Student: The target is a DUF6197 family protein from Streptomyces.

Its sequence is: MAPDEVLRKAATIIDRDGHNKYGSFAWPPPGDPNADSARIQPVEEAGRSAPVSATGAIERAAWGTVMEFALSTPNFDAQYAQCLQAQNYFLRWVRRNCAIWDVSSWNDDRDTTAEDVARALRQAARDWPAWSAAARA

The starting minibinder is: MSLPEVFVLRAKEMVARPVGVGGMSLENKRRLAEAIEAFERGEIDEPELIAIVKAVFLSHKRDLYRQYEELQRRRR

Predicted structure:
């Protein structure tokens, strides 16, 4: 997968699974774990489907789960370059377009919404052909 | 920025997170920080860095499973 394909998939993941701050994925779940009959989502399931940060979404798009669980799978090695190329490009896009040094600081900023994250991922994906062409010139 | 540098930034994110349920232990944070520093000084290469990070994250994953089991027990 090229960076634009990964970033489009990551945006769909944010829309589908939700957005998380202060961690690549949302675990443990919010709420009172002592509430009667409350189910705690299994942590590996949360890696695949719980709300994610922008970085977590890119990882889920490339690896099927977040780094914490992907590292022990063959898919980590098989998609290593694709995941990190997309992360590297998105970092550069965020620095240029949002004037913030790193993706996690931007993701966790109080004013950054789930909609902002999904929109940024899609805008970065739309910008990729021009970025790629300029790098080759 | 090279791919190893992006990987290092992702690992530094884990070191910076607070300890607690879902967070990385102090011991594992030290292991990551030491590996990152060794890589940045040129003492280990990319394959060595990835191997160490995989080992640290394997330990972290076991911690997460243990935390999950403990939360399940406290429920009932």

Tutor: All the structures and binding effects we discuss are computed predictions rather than measurements.

Student: What do the binder substitutions L9M and H60Y do in the first round?

Tutor: The pair is expected to make a stronger binder, and becomes the working design. L9 in helix 1 only grazes target L91, whereas methionine settles against it. In helix 3, tyrosine likewise makes fuller contact with target E68 than H60 does. Both may fill space better, though their effects cannot be separated.

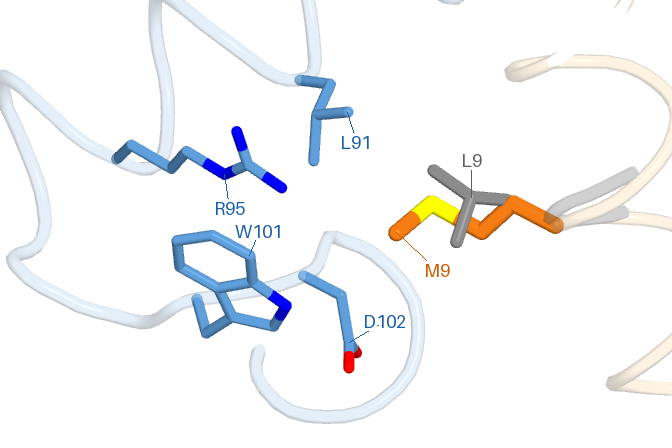
L9M near target L91, R95, W101 and D102, with the old side chain gray, the new one orange and target residues blue. Only one of the repeated predictions is pictured each time, with dashes for its possible hydrogen bonds; a bond that most other predictions lack is treated as absent in the text.

Student: What about R10V, M14P and R75I?

Tutor: That variant is far less likely to bind, by the model, which cannot place it reliably. Valine cannot reproduce R10's salt bridges to target E59 and E68, and proline may disrupt helix 1 where M14 meets E68. R75 only brushes target S37. The first two look more suspect, but neither is isolated.

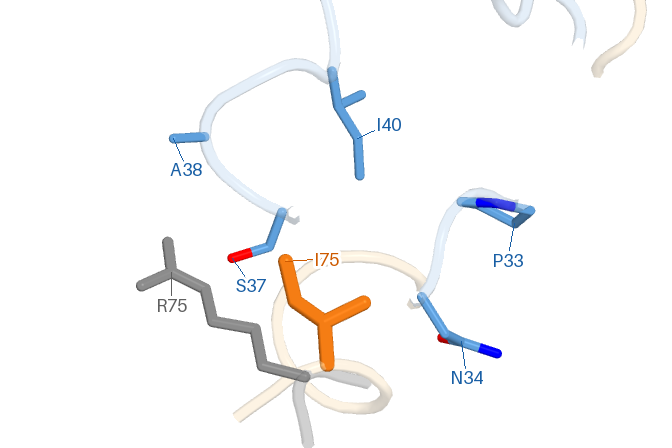
R75I, with the variant laid onto the earlier design's pose, near target P33, N34, S37, A38 and I40.

Student: And L3D with K54R?

Tutor: A much weaker binder is expected. Position 3, in helix 1, trades leucine's contacts with target A81, L84 and Q85 for a hydrogen bond to N88. In helix 3, arginine keeps K54's contacts with target L71 and F76 but loses its salt bridge to D77. Either could be responsible.

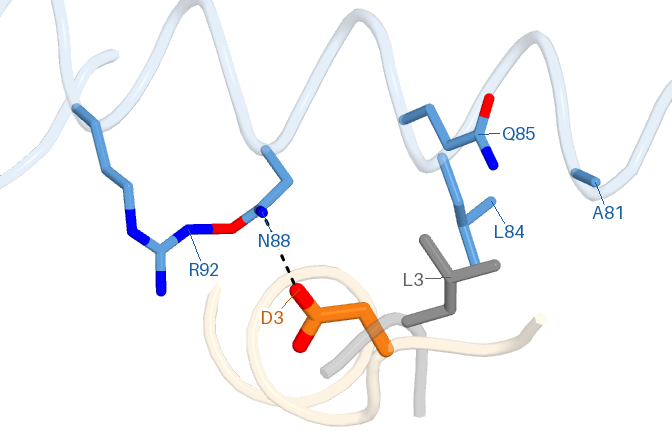
L3D beside target A81, L84, Q85, N88 and R92.

Student: How do R17Q and V21L fare in the binder's loop?

Tutor: By the model, they make it less likely to bind. R17 has a salt bridge to target E68 and a hydrogen bond to S24, and neutral glutamine keeps neither. V21 rests against target W27 and P28, while leucine meets only P28. Lost charge and poorer fit are both plausible causes.

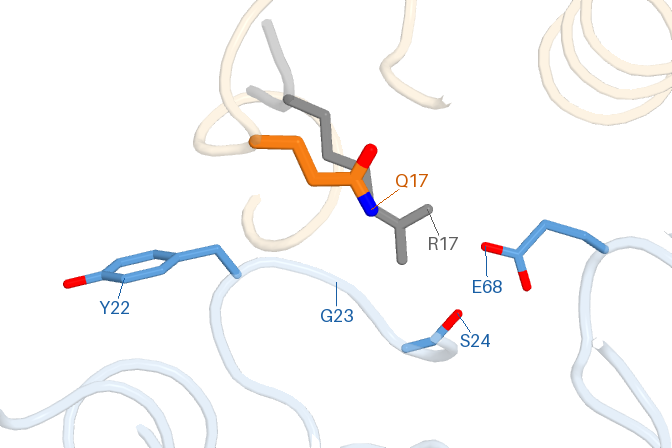
R17Q near target Y22, G23, S24 and E68.

Student: What happens with F7T, M14H and R76H?

Tutor: This is expected to be a far weaker binder. F7, in helix 1, lies against hydrophobic target residues M67, F76 and L84, and small, polar threonine leaves that patch. H14 gains a hydrogen bond to target E68, and the binder's terminal residue 76 makes no lasting contact either way. I suspect the lost ring.

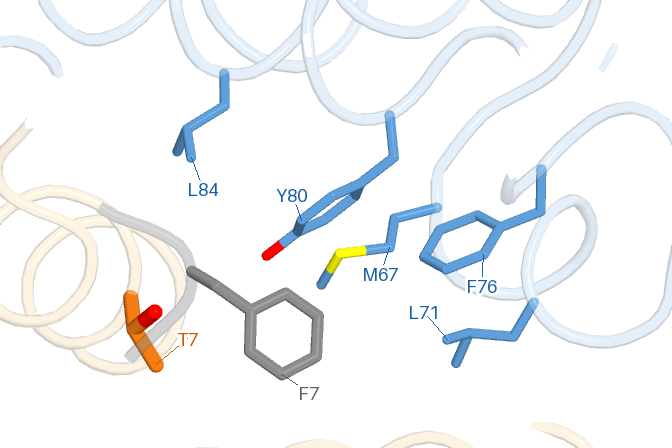
F7T with target M67, L71, F76, Y80 and L84.

Student: And F7I with R76T?

Tutor: The model rates it much less likely to bind. Isoleucine contacts target Y80 and L84 but misses M67 and F76, while position 76 stays disengaged. Both substitutions of F7 lose M67, suggesting that reach and shape matter as well as hydrophobicity, though neither comes alone.

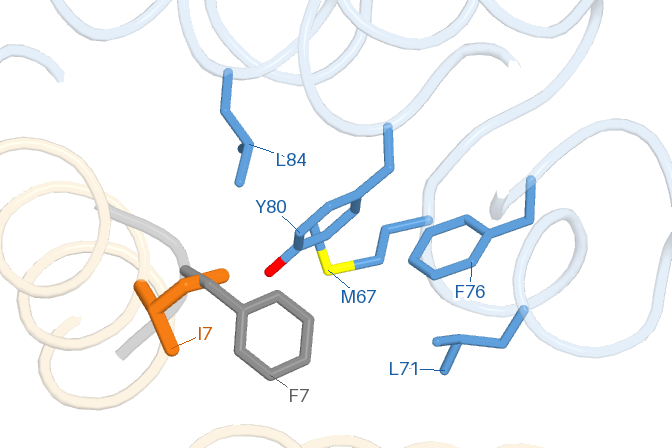
F7I with target M67, L71, F76, Y80 and L84.

Student: What follows from L3N, G23I and Y65E?

Tutor: They are expected to give a much weaker binder. Asparagine only skims target L84 and N88, giving up leucine's snug fit, and loop position 23 has no stable contact before or after. Y65, in helix 3, lies against target V43 and hydrogen bonds to E44. Glutamate instead puts negative charge beside E44, which probably repels it.

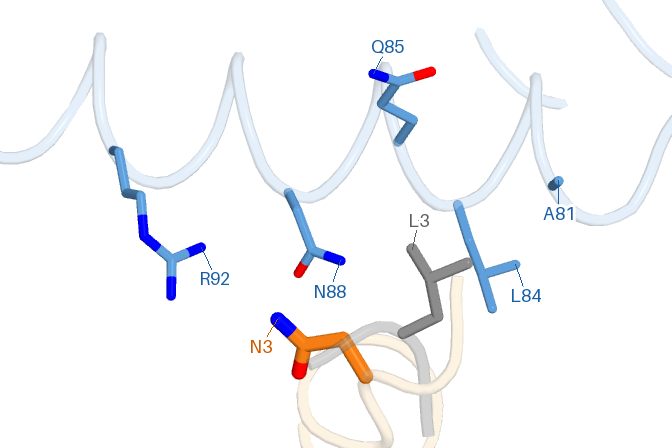
L3N beside target A81, L84, Q85, N88 and R92.

Student: Suppose L3N and Y65E come with Y68F.

Tutor: The variant is less likely to bind, by the model, though the drop is smaller. N3 again makes little contact, and E65 again sits by target E44. Phenylalanine keeps Y68's contacts with target W27, I40 and P42 and adds Q41, so the trouble probably lies with the other substitutions.

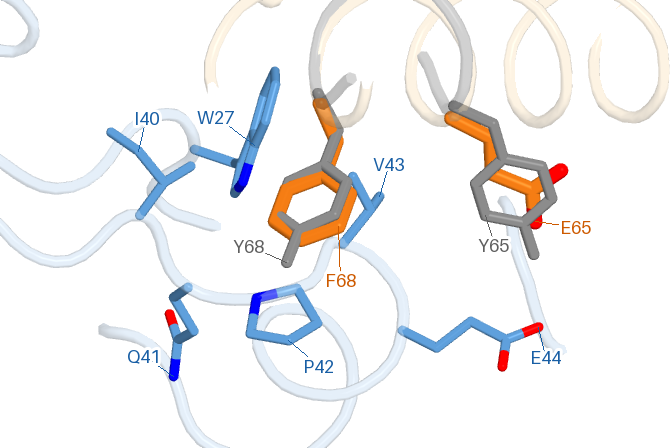
Y68F and Y65E near target W27, I40, Q41, P42, V43 and E44.

Student: What about L3D, E13R and M14E, all in helix 1?

Tutor: Together they are expected to make a stronger binder, and this is the new working design. D3 gives up leucine's contacts but hydrogen bonds to target Y80. R13 exchanges glutamate's hydrogen bond to target S104 for a salt bridge to D108 and contact with Y22. Binder E5 also pairs with target R92 and R95. These gains may outweigh placing E14 near the similarly charged target E68, but no substitution earns the credit alone.

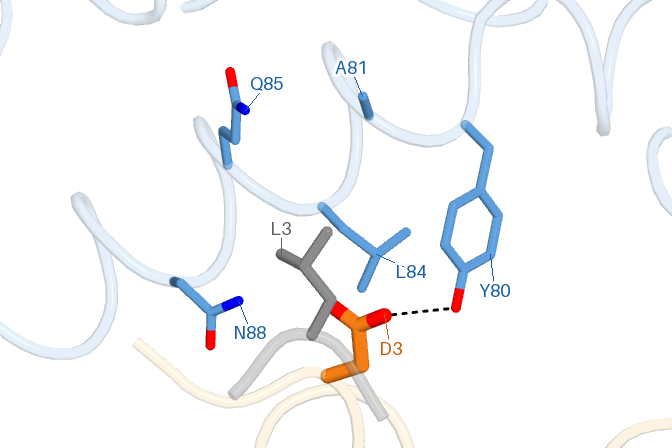
L3D beside target Y80, A81, L84, Q85 and N88.

Student: What does Y65E do by itself?

Tutor: It leaves the design less likely to bind, by the model. The ring's contacts with target V43 and F69 give way to an acid near E44. Lost packing and repulsion are both reasonable explanations, and may contribute to the earlier setbacks containing Y65E.

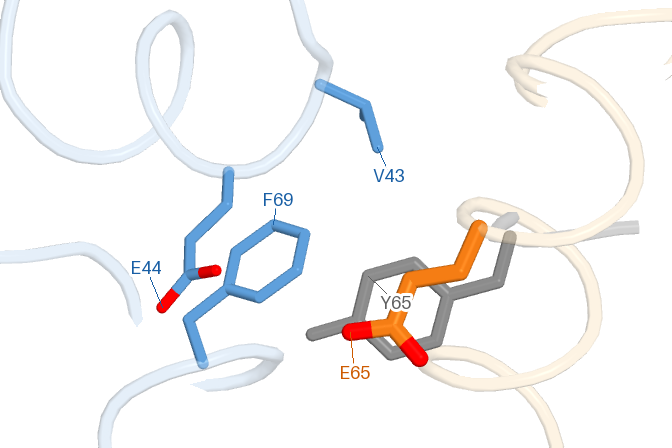
Y65E near target V43, E44 and F69.

Student: And K54R alone?

Tutor: Expect a far weaker binder, according to the model. Lysine lies along target L71 and F76, while arginine instead forms a hydrogen bond to L71's backbone and a salt bridge to D77. Binder R13 and R17 also lose contacts with target Y22 and W27. Arginine fares poorly with or without that bridge, so the contacts offer no simple explanation; perhaps lysine's slimmer tip fits better.

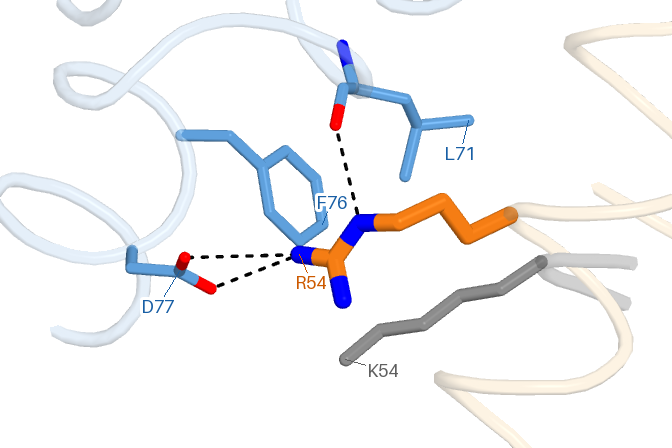
K54R beside target L71, F76 and D77.

Student: How does V21R turn out?

Tutor: Binding becomes far less likely, by the model. Like leucine earlier, arginine keeps target P28 but loses W27. Compact, branched valine seems to suit that nonpolar surface better than longer side chains.

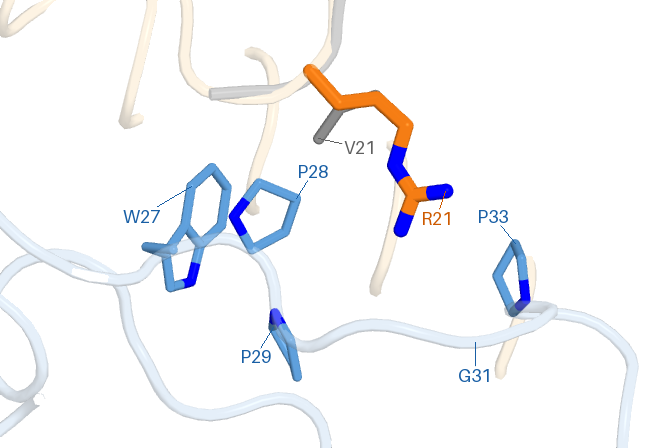
V21R near target W27, P28, P29, G31 and P33.

Student: What about Y68L in helix 3?

Tutor: It is expected to be a much weaker binder. Leucine still meets target W27 and P42 but loses I40. Since phenylalanine keeps all of tyrosine's contacts, a broad ring is probably needed to span this patch.

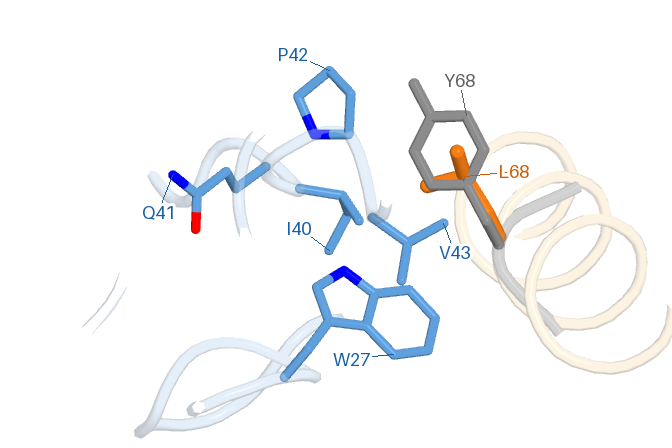
Y68L with target W27, I40, Q41, P42 and V43.

Student: And E14T, K61A and Y68K together?

Tutor: The model makes that combination far less likely to bind. Threonine removes the acid near target E68 but hardly makes contact. A61, in helix 3, retains target F69 while losing lysine's contact with E68 and hydrogen bond to S72. K68 keeps only target W27, shedding I40 and P42. That echoes Y68L, although K61A may also cost something.

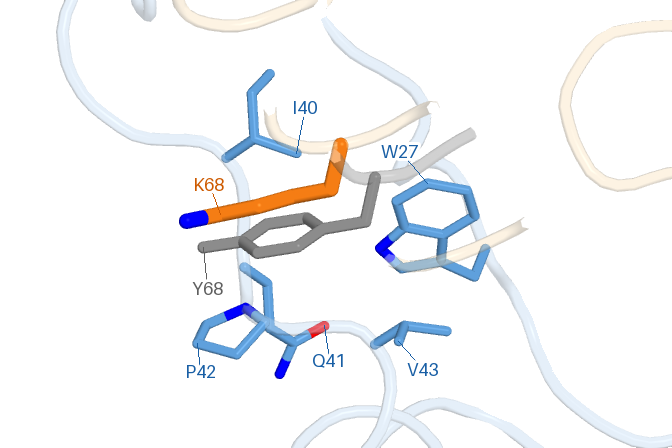
Y68K with target W27, I40, Q41, P42 and V43.

Student: What does P4A do?

Tutor: It is expected to give a stronger binder, so it joins the working design. Neither residue has a persistent target contact, making the effect apparently indirect. Alanine may let the start of helix 1 adjust: binder D3 gains a hydrogen bond to target N88, and M9 gains contact with target S104.

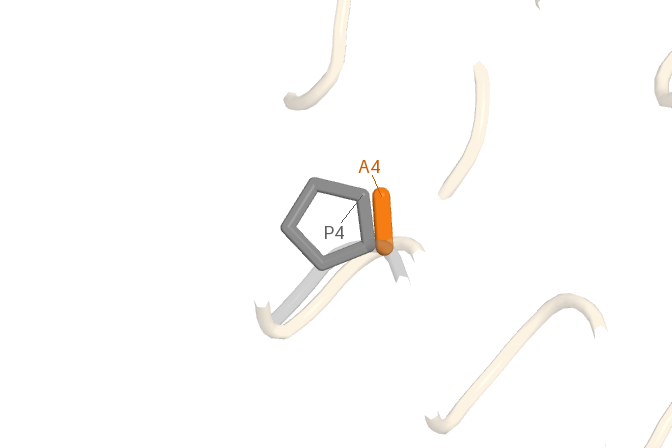
P4A, with no target residue close enough to be drawn.

Student: What about A11L, L26P and K54R?

Tutor: A weaker binder is the expectation. L11 just reaches target M67, which alanine does not, and position 26 in helix 2 stays out of contact. R54 again trades lysine's packing for bonds to target L71's backbone and D77, while binder D3 loses target Y80. This fits K54R's solo result, though the other substitutions may contribute.

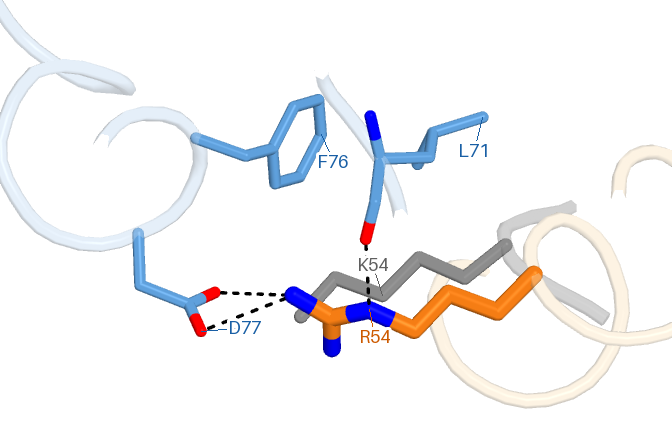
K54R, with the old binder laid onto the new pose, near target L71, F76 and D77.

Student: Which design is best overall?

Tutor: The one carrying L3D, P4A, L9M, E13R, M14E and H60Y. It is expected to be a far stronger binder than the start, and its predicted interface is confident.

Its sequence is: MSDAEVFVMRAKREVARPVGVGGMSLENKRRLAEAIEAFERGEIDEPELIAIVKAVFLSYKRDLYRQYEELQRRRR

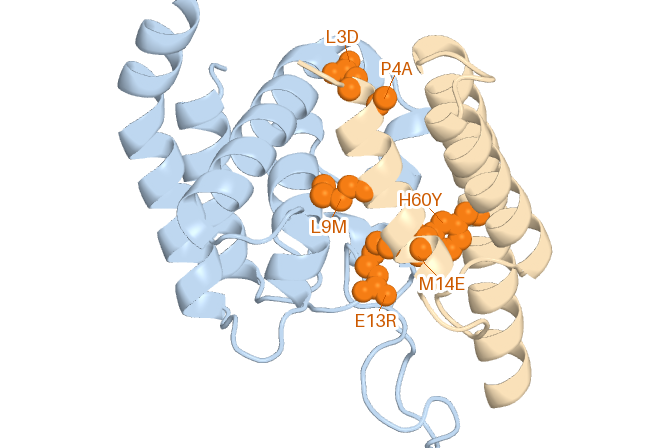
The whole final complex, with the target pale blue, the binder pale orange and side chains that differ from the start as orange spheres.

Student: So what does this target want from a binder?

Tutor: The predictions favor well-fitted nonpolar contacts bordered by complementary charges. In helix 1, that means phenylalanine at 7 against target M67, Y80 and L84, and arginine at 10 for target E59 and E68. Aspartate at 3, methionine at 9, arginine at 13 and tyrosine at 60 in helix 3 belong to favored combinations, with their individual worth unresolved. Alanine is preferred to proline at 4.

In the loop, they favor valine at 21 against target W27 and P28 and, less certainly, arginine at 17. In helix 3, they favor lysine at 54 along target L71 and F76, tyrosine at 65 by V43 and F69, and an aromatic ring at 68 across W27, I40 and P42.

They argue against removing the rings at 7 and 68, enlarging 21, putting an acid at 65 beside target E44, or using arginine at 54, even when it adds a salt bridge.